Student: The target is a putative enzyme related to lactoylglutathione lyase, from Actinomadura citrea: MGIRINGIVIDANDLDLLAEFWSRLLGLAITRREDDWISLGPHFAMQKVPEAKGVKNRVHFDLVADDFPQAVALAVELGASPVGEMQEDLWQVWRDPEGNEFCICVS

The starting binder is a nanobody: QVQLQESGGGLVQAGGSLRLSCVASGRISDNNVNVWFRQAPGKERKFVAAIWGDEISYAESVKGRFTISRDNAKNTVHLQMNSLKPEDTAVYYCHSADLRSGEQYWGKGTQVTVSS

In silico complex, binder last:
Amino acid sequence: MGIRINGIVIDANDLDLLAEFWSRLLGLAITRREDDWISLGPHFAMQKVPEAKGVKNRVHFDLVADDFPQAVALAVELGASPVGEMQEDLWQVWRDPEGNEFCICVS
Amino acid sequence: QVQLQESGGGLVQAGGSLRLSCVASGRISDNNVNVWFRQAPGKERKFVAAIWGDEISYAESVKGRFTISRDNAKNTVHLQMNSLKPEDTAVYYCHSADLRSGEQYWGKGTQVTVSS
Repeated sequence: MGIRINGIVIDANDLDLLAEFWSRLLGLAITRREDDWISLGPHFAMQKVPEAKGVKNRVHFDLVADDFPQAVALAVELGASPVGEMQEDLWQVWRDPEGNEFCICVS
Repeated sequence: QVQLQESGGGLVQAGGSLRLSCVASGRISDNNVNVWFRQAPGKERKFVAAIWGDEISYAESVKGRFTISRDNAKNTVHLQMNSLKPEDTAVYYCHSADLRSGEQYWGKGTQVTVSS
């Protein structure tokens, strides 16, 4: 009997804001909504927590965009911000509305 | 600090055309992603068109009617809007993301009103 990743949970201060961001960025439907929990399908969720983010995350999503200028426009529309220099014209670090780092990569 | 200023908005009849311009106070380059957004009354701001180097993307609702372009010599981004519809009525905002620095810049917006 083995162990496997069941999913990823992002801690959120504003649960609805962060879930809407990731839902719209990734095109994932909200499939469960409770006072302290929102699921985006079977393997991705947000959990409400009182603690603010203090330091750079040590785990992040590495996203690939089929249409990079559209992905940038969508990320900005939804409240993400780019961070620092784009690397080798291949990927850029971004922060979600609560400051969690993730990458958007050119395909 | 770069500042962006939109111009070219106004009142136009359905089926008409407008050309929006966004002039940057500092240099914008092929490393910038330049975006037009729009915001209708009571609605969220929405993506319209984006350009990065030679790559261009449009929102589905404007494909075939709007054309984004960039004039690097003049630090200007344009949005040619043809076959305008009443649902295109919005404040149009110019945005630039500088991927060398991570800086973002916004214009103050220009009103476009399309009457039927």

How does it sit on the target?

Tutor: All the structures and outcomes we discuss are computed, and none is measured. Numbering is sequential along each chain, without an antibody scheme.

The binder's Val33, Val35, Phe37 and Phe47 cover a target helix bearing Pro69, Val72, Ala73 and Val76. Trp52 in CDR2 rests on a hydrophobic patch, while CDR3 makes backbone hydrogen bonds to the target's loop at Gly84 and Met86. Framework residues Glu44 and Lys46 form salt bridges with target Arg24 and Glu77, though each also lies near a like charge.

Student: Round 1 changes the binder's Ser57 to Ile. What happens?

Tutor: Ser57, in CDR2, hydrogen-bonds to target Asp67 and lies against Gln70. Predicted affinity falls sharply, and no reliable pose emerges. Isoleucine probably suits this polar spot poorly, being bulkier and lacking a hydroxyl. The start remains our reference, the best design so far.

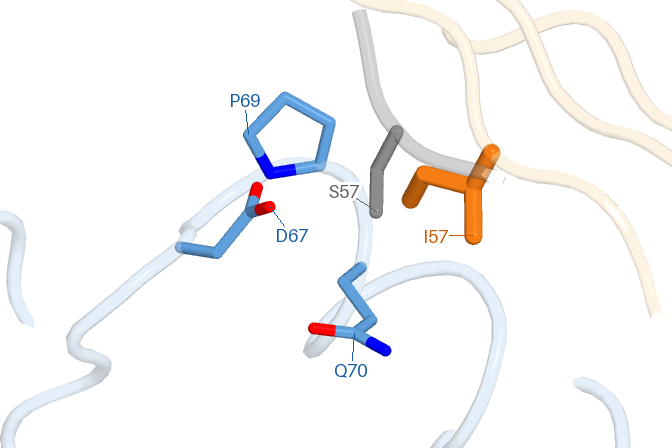
Ser57 to Ile near target Asp67, Pro69 and Gln70, with the old side chain gray, the new one orange and target residues blue. These views use one predicted model apiece and draw its polar contacts as dashes; the text goes by what most predictions agree on, which may be fewer bonds.

Student: What about Ala97 to Thr in round 2?

Tutor: Ala97, in CDR3, only grazes target Val72. The variant ranks far higher and becomes the reference. Thr97 reaches target Pro82, although binder Leu99 loses contact with Gln92. The larger, branched side chain plausibly fills space that alanine leaves empty.

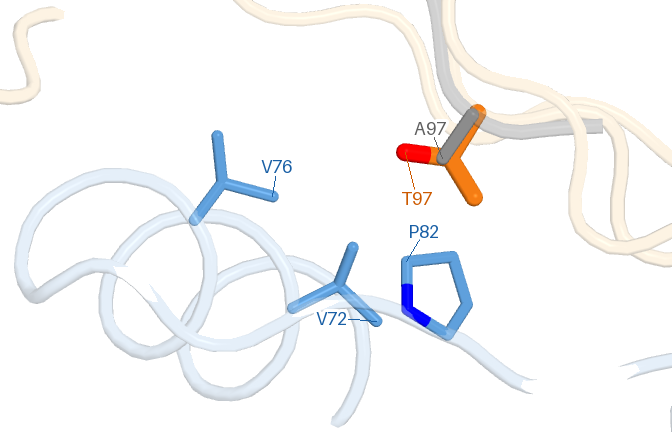
Ala97 to Thr, with target Val72, Val76 and Pro82.

Student: Round 3 takes Arg100 to Asp.

Tutor: This CDR3 arginine just brushes target Glu85. Computed binding goes up, and Asp100 joins the reference. Aspartate has the same marginal contact, and an acid near another acid is no obvious advantage, so the contacts don't explain the gain.

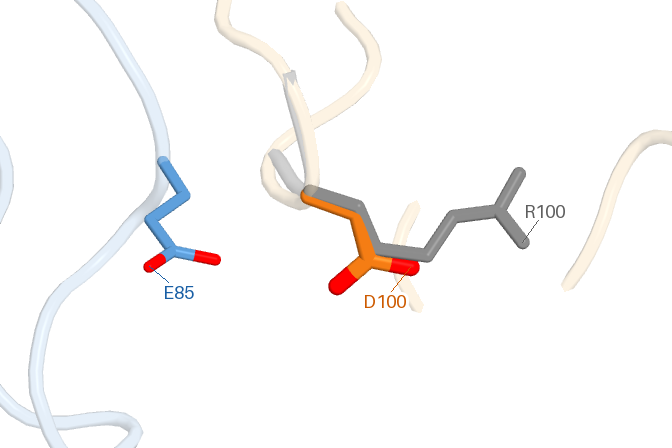
Arg100 to Asp beside target Glu85.

Student: Round 4 combines Trp52 to Tyr with Thr97 to Ala.

Tutor: Trp52 touches target Phe68, Pro69, Met86 and Val106, and Thr97 touches Pro82. This is a much poorer predicted binder, with no dependable pose. Undoing the threonine probably hurts, and tyrosine may cover the patch less fully, but its share can't be separated.

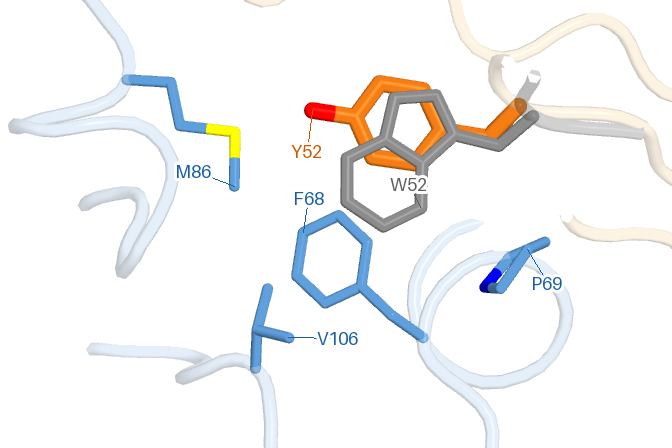
Trp52 to Tyr among target Phe68, Pro69, Met86 and Val106.

Student: And Gly102 to Leu in round 5?

Tutor: Gly102, in CDR3, shares a backbone hydrogen bond with target Gly84. The design ranks far lower, and its placement is uncertain. With the backbones so close, there may be no room for leucine.

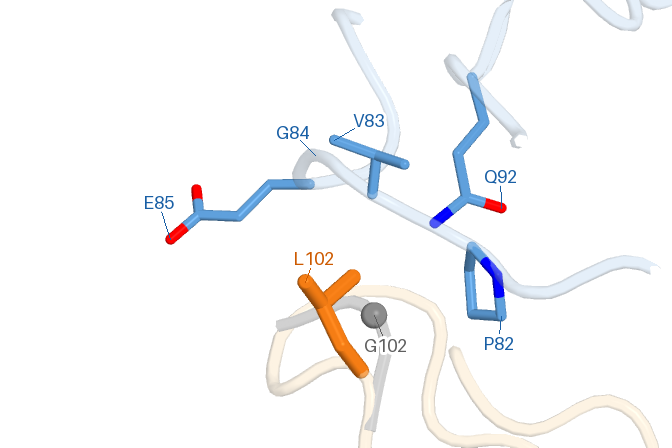
Gly102 to Leu, with target Pro82, Val83, Gly84, Glu85 and Gln92.

Student: Round 6 changes Val33 to Ser.

Tutor: Val33, in CDR1, sits against target Pro69 and Val72. Computed binding goes down steeply. Serine hardly reaches Val72; elsewhere, binder Leu99 trades target Phe68 for Gln92, and binder Asn31 gains a hydrogen bond to Asp89. A small polar group likely leaves this nonpolar surface poorly covered.

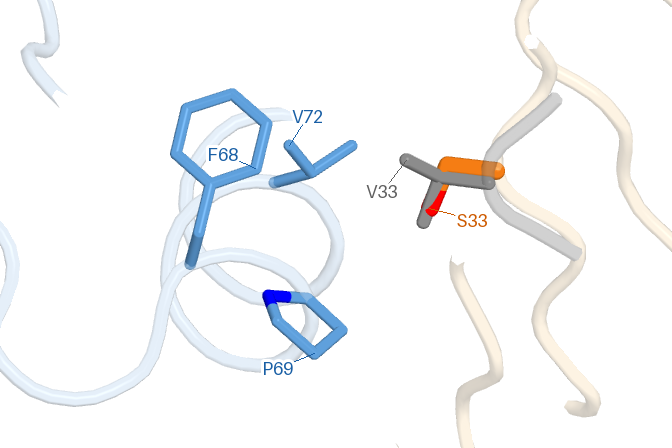
Val33 to Ser near target Phe68, Pro69 and Val72.

Student: Round 7 pairs Asp100 to Arg with Gly102 to Ala.

Tutor: Asp100 skims target Glu85, and Gly102 has its backbone bond to Gly84. Predicted affinity is about unchanged, so the reference stays. Arg100 forms a salt bridge with Glu85, Ala102 exchanges the bond for packing against Pro82, Val83 and Gly84, and binder Leu99 gains a backbone hydrogen bond to Gln92. Since arginine ranks below aspartate in round 3, alanine may be offsetting a loss.

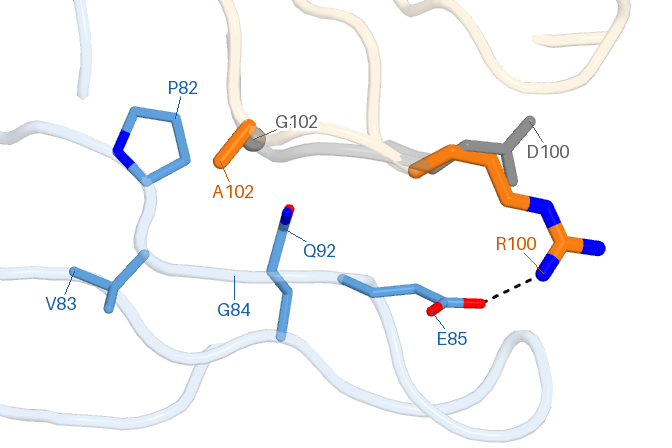
Gly102 to Ala and Asp100 to Arg, with target Pro82, Val83, Gly84 and Glu85.

Student: Round 8 has Leu99 to Phe and Ser101 to Thr.

Tutor: Both are in CDR3. Leu99 contacts target Phe68 and Met86 and bonds to the latter's backbone, while Ser101 grazes Gly84 and Glu85. Predicted affinity falls a long way. Phe99 keeps those contacts and adds Val72 and Gln92, Thr101 stays peripheral, and binder Asn31 bonds to Asp89. More contact need not mean a better fit: the ring may crowd the site, though either replacement could be responsible.

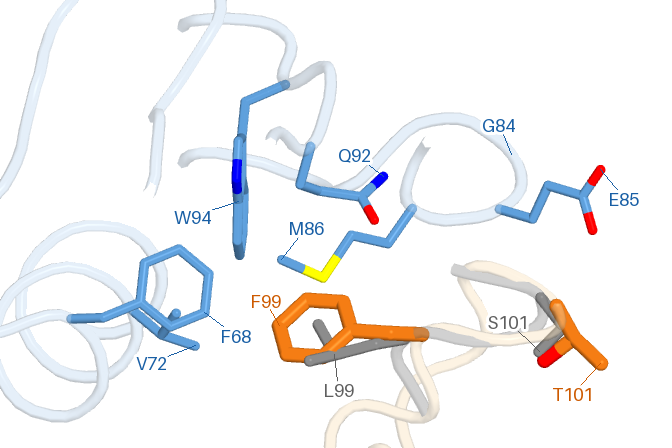
Leu99 to Phe and Ser101 to Thr, with target Phe68, Val72, Gly84, Glu85, Met86 and Gln92.

Student: How does Asp100 to Val fare in round 9?

Tutor: Asp100 has only its glancing contact with target Glu85. The variant ranks much lower. Valine also makes little contact, but binder Gly102 loses its bond to Gly84, Leu99 leaves Phe68, and Glu44 approaches the target's like-charged Glu20. Position 100 may act indirectly, through the shape of CDR3.

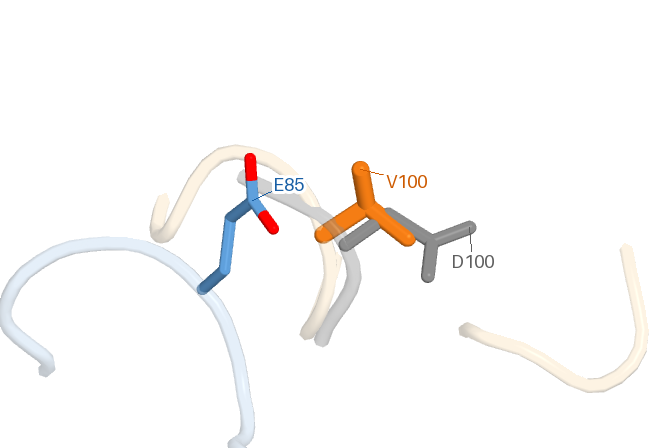
Asp100 to Val beside target Glu85.

Student: Round 10 takes Leu99 to Asn.

Tutor: Leucine lies against target Phe68 and Met86. The result is a far poorer predicted binder. Asparagine retains the Met86 contact and backbone bond but loses Phe68, suggesting that this site needs a hydrophobic side chain too.

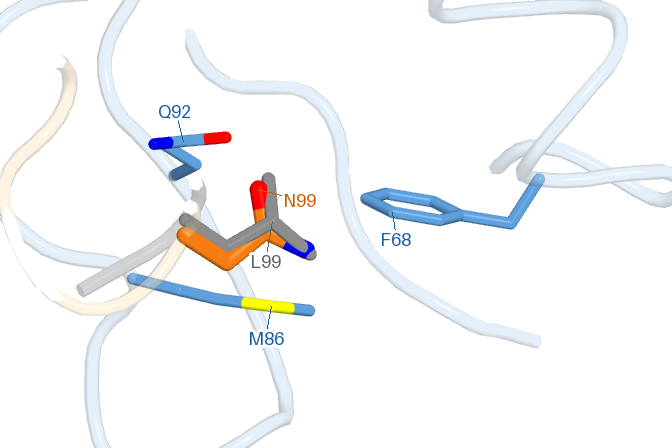
Leu99 to Asn, with target Phe68, Met86 and Gln92.

Student: Round 11 combines Val33 to Leu and Asp100 to Gly.

Tutor: Val33 covers target Pro69 and Val72, and Asp100 brushes Glu85. Computed binding goes down heavily. Leu33 adds target Phe68 and Gly100 stays marginal, while binder Leu99 loses Phe68 and Trp52 loses Pro69. The new leucine may displace its neighbours, or glycine may loosen the loop.

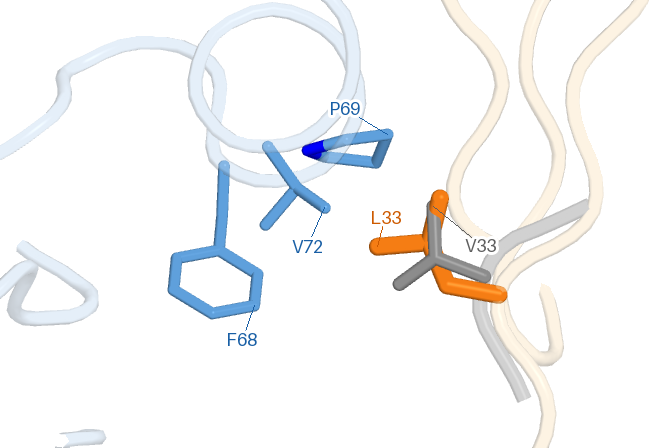
Val33 to Leu near target Phe68, Pro69 and Val72.

Student: And Val33 to Thr in round 12?

Tutor: Again valine starts against target Pro69 and Val72. Predicted affinity falls, though less than with serine. Threonine keeps both contacts and binder Asn31 bonds to Asp89, but Leu99 loses target Phe68. Matching valine's shape seems to go only part of the way when a hydroxyl replaces a methyl.

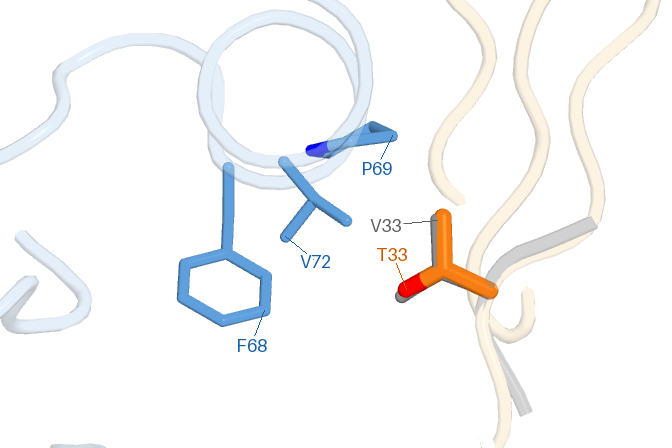
Val33 to Thr near target Phe68, Pro69 and Val72.

Student: Round 13 pairs Gly53 to His with Gly102 to Ala.

Tutor: Gly53, in CDR2, has no consistent target contact, and Gly102 bonds to target Gly84. This is a better predicted binder, and both replacements enter the reference. His53 grazes target Asp89, while Ala102 nestles against Pro82, Val83 and Gly84 in place of the backbone bond. Binder Asn31 bonds to Asp89, and Leu99 gains packing and a backbone hydrogen bond with Gln92. A helpful methyl at 102 would agree with round 7, but neither replacement is tested alone.

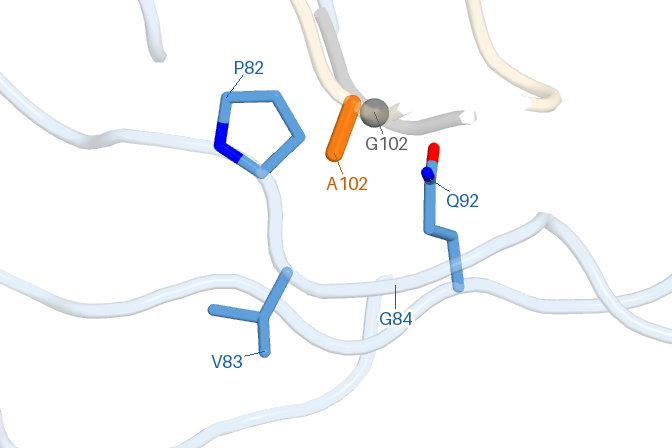
Gly102 to Ala, with target Pro82, Val83, Gly84 and Gln92.

Student: Round 14 changes Ala102 to Thr.

Tutor: Alanine meets target Pro82, Val83 and Gly84. The variant ranks lower. Threonine touches the same residues, while target Asp89 gains contact with binder Trp52 and loses its bond with Asn31. Together with the leucine result, this suggests limited room at 102.

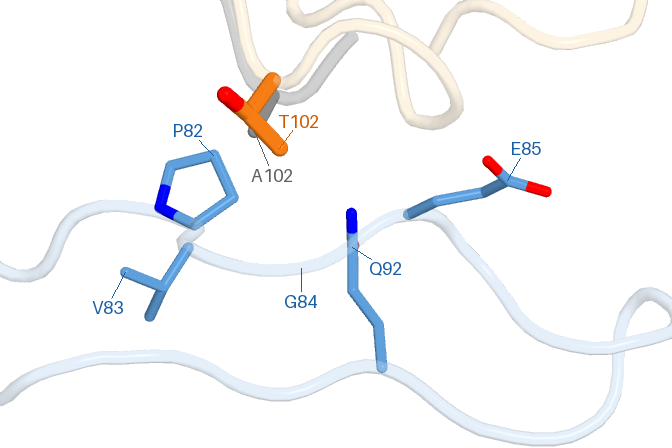
Ala102 to Thr, with target Pro82, Val83, Gly84, Glu85 and Gln92.

Student: What does Gln104 to Met do in round 15?

Tutor: Gln104, in CDR3, leans on target Pro82. Computed binding holds about level, and the reference keeps glutamine. Methionine also reaches target Val76 and Ser81, but the extra contact brings no evident benefit.

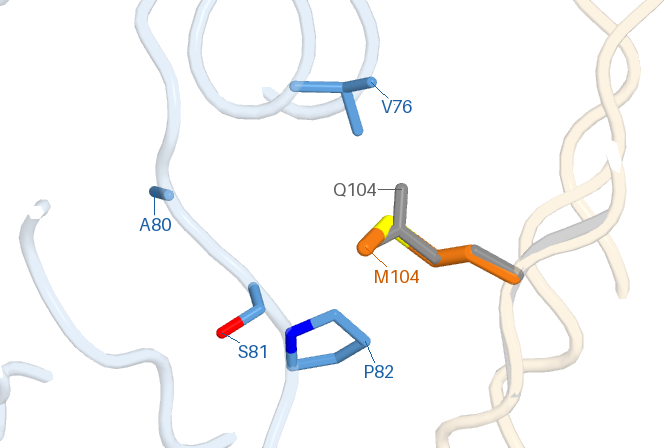
Gln104 to Met, with target Val76, Ala80, Ser81 and Pro82.

Student: Round 16 has Asn31 to Leu and Thr97 to Ser.

Tutor: Asn31, in CDR1, hydrogen-bonds to target Asp89, and Thr97 rests on Pro82. Predicted affinity falls. Leu31 finds no lasting contact, Ser97 only skims Val72 and Val76, and binder Leu99 loses its hold on Phe68 and Gln92. The missing hydrogen bond and the missing threonine methyl could both contribute.

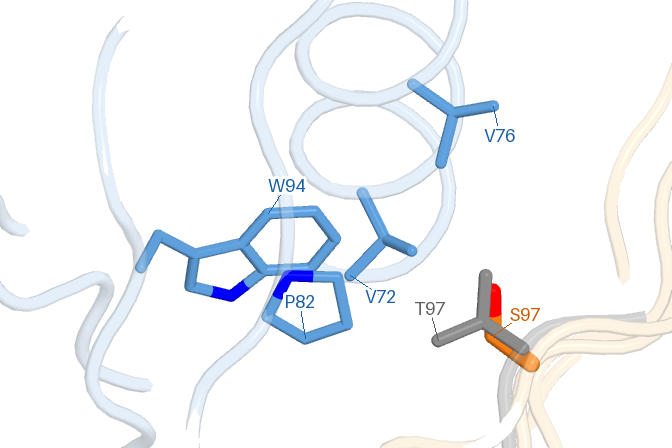
Thr97 to Ser, with target Val72, Val76, Pro82 and Trp94.

Student: Which design is best overall?

Tutor: The reference from round 13, carrying Gly53 to His, Ala97 to Thr, Arg100 to Asp and Gly102 to Ala. It ranks far higher than the start, and its interface is predicted with confidence: QVQLQESGGGLVQAGGSLRLSCVASGRISDNNVNVWFRQAPGKERKFVAAIWHDEISYAESVKGRFTISRDNAKNTVHLQMNSLKPEDTAVYYCHSTDLDSAEQYWGKGTQVTVSS

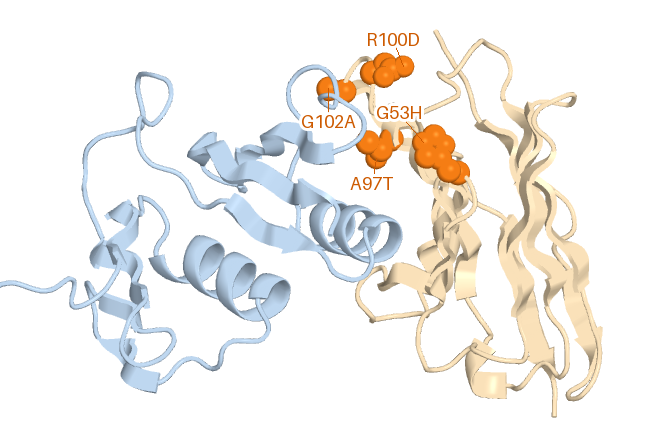
The whole final complex, target pale blue and binder pale orange, with side chains that differ from the start as orange spheres.

Student: So what does this target want from a binder?

Tutor: The predictions favor closely fitted nonpolar contact over its helix and neighbouring loop. On the binder, that means valine at 33, leucine at 99, threonine at 97 reaching target Pro82, and probably tryptophan at 52. The framework's aromatic contacts and salt bridges persist, but go untested.

They also favor a small residue at binder position 102, serine at 57 for its hydrogen bond, and aspartate at 100 despite its scant contact. Asn31 and His53 may help, and 104 accepts glutamine or methionine. Avoid polar replacements at 33 and 99 and bulky ones at 57 and 102, and be wary of enlarging 33 or 99 just to add contacts.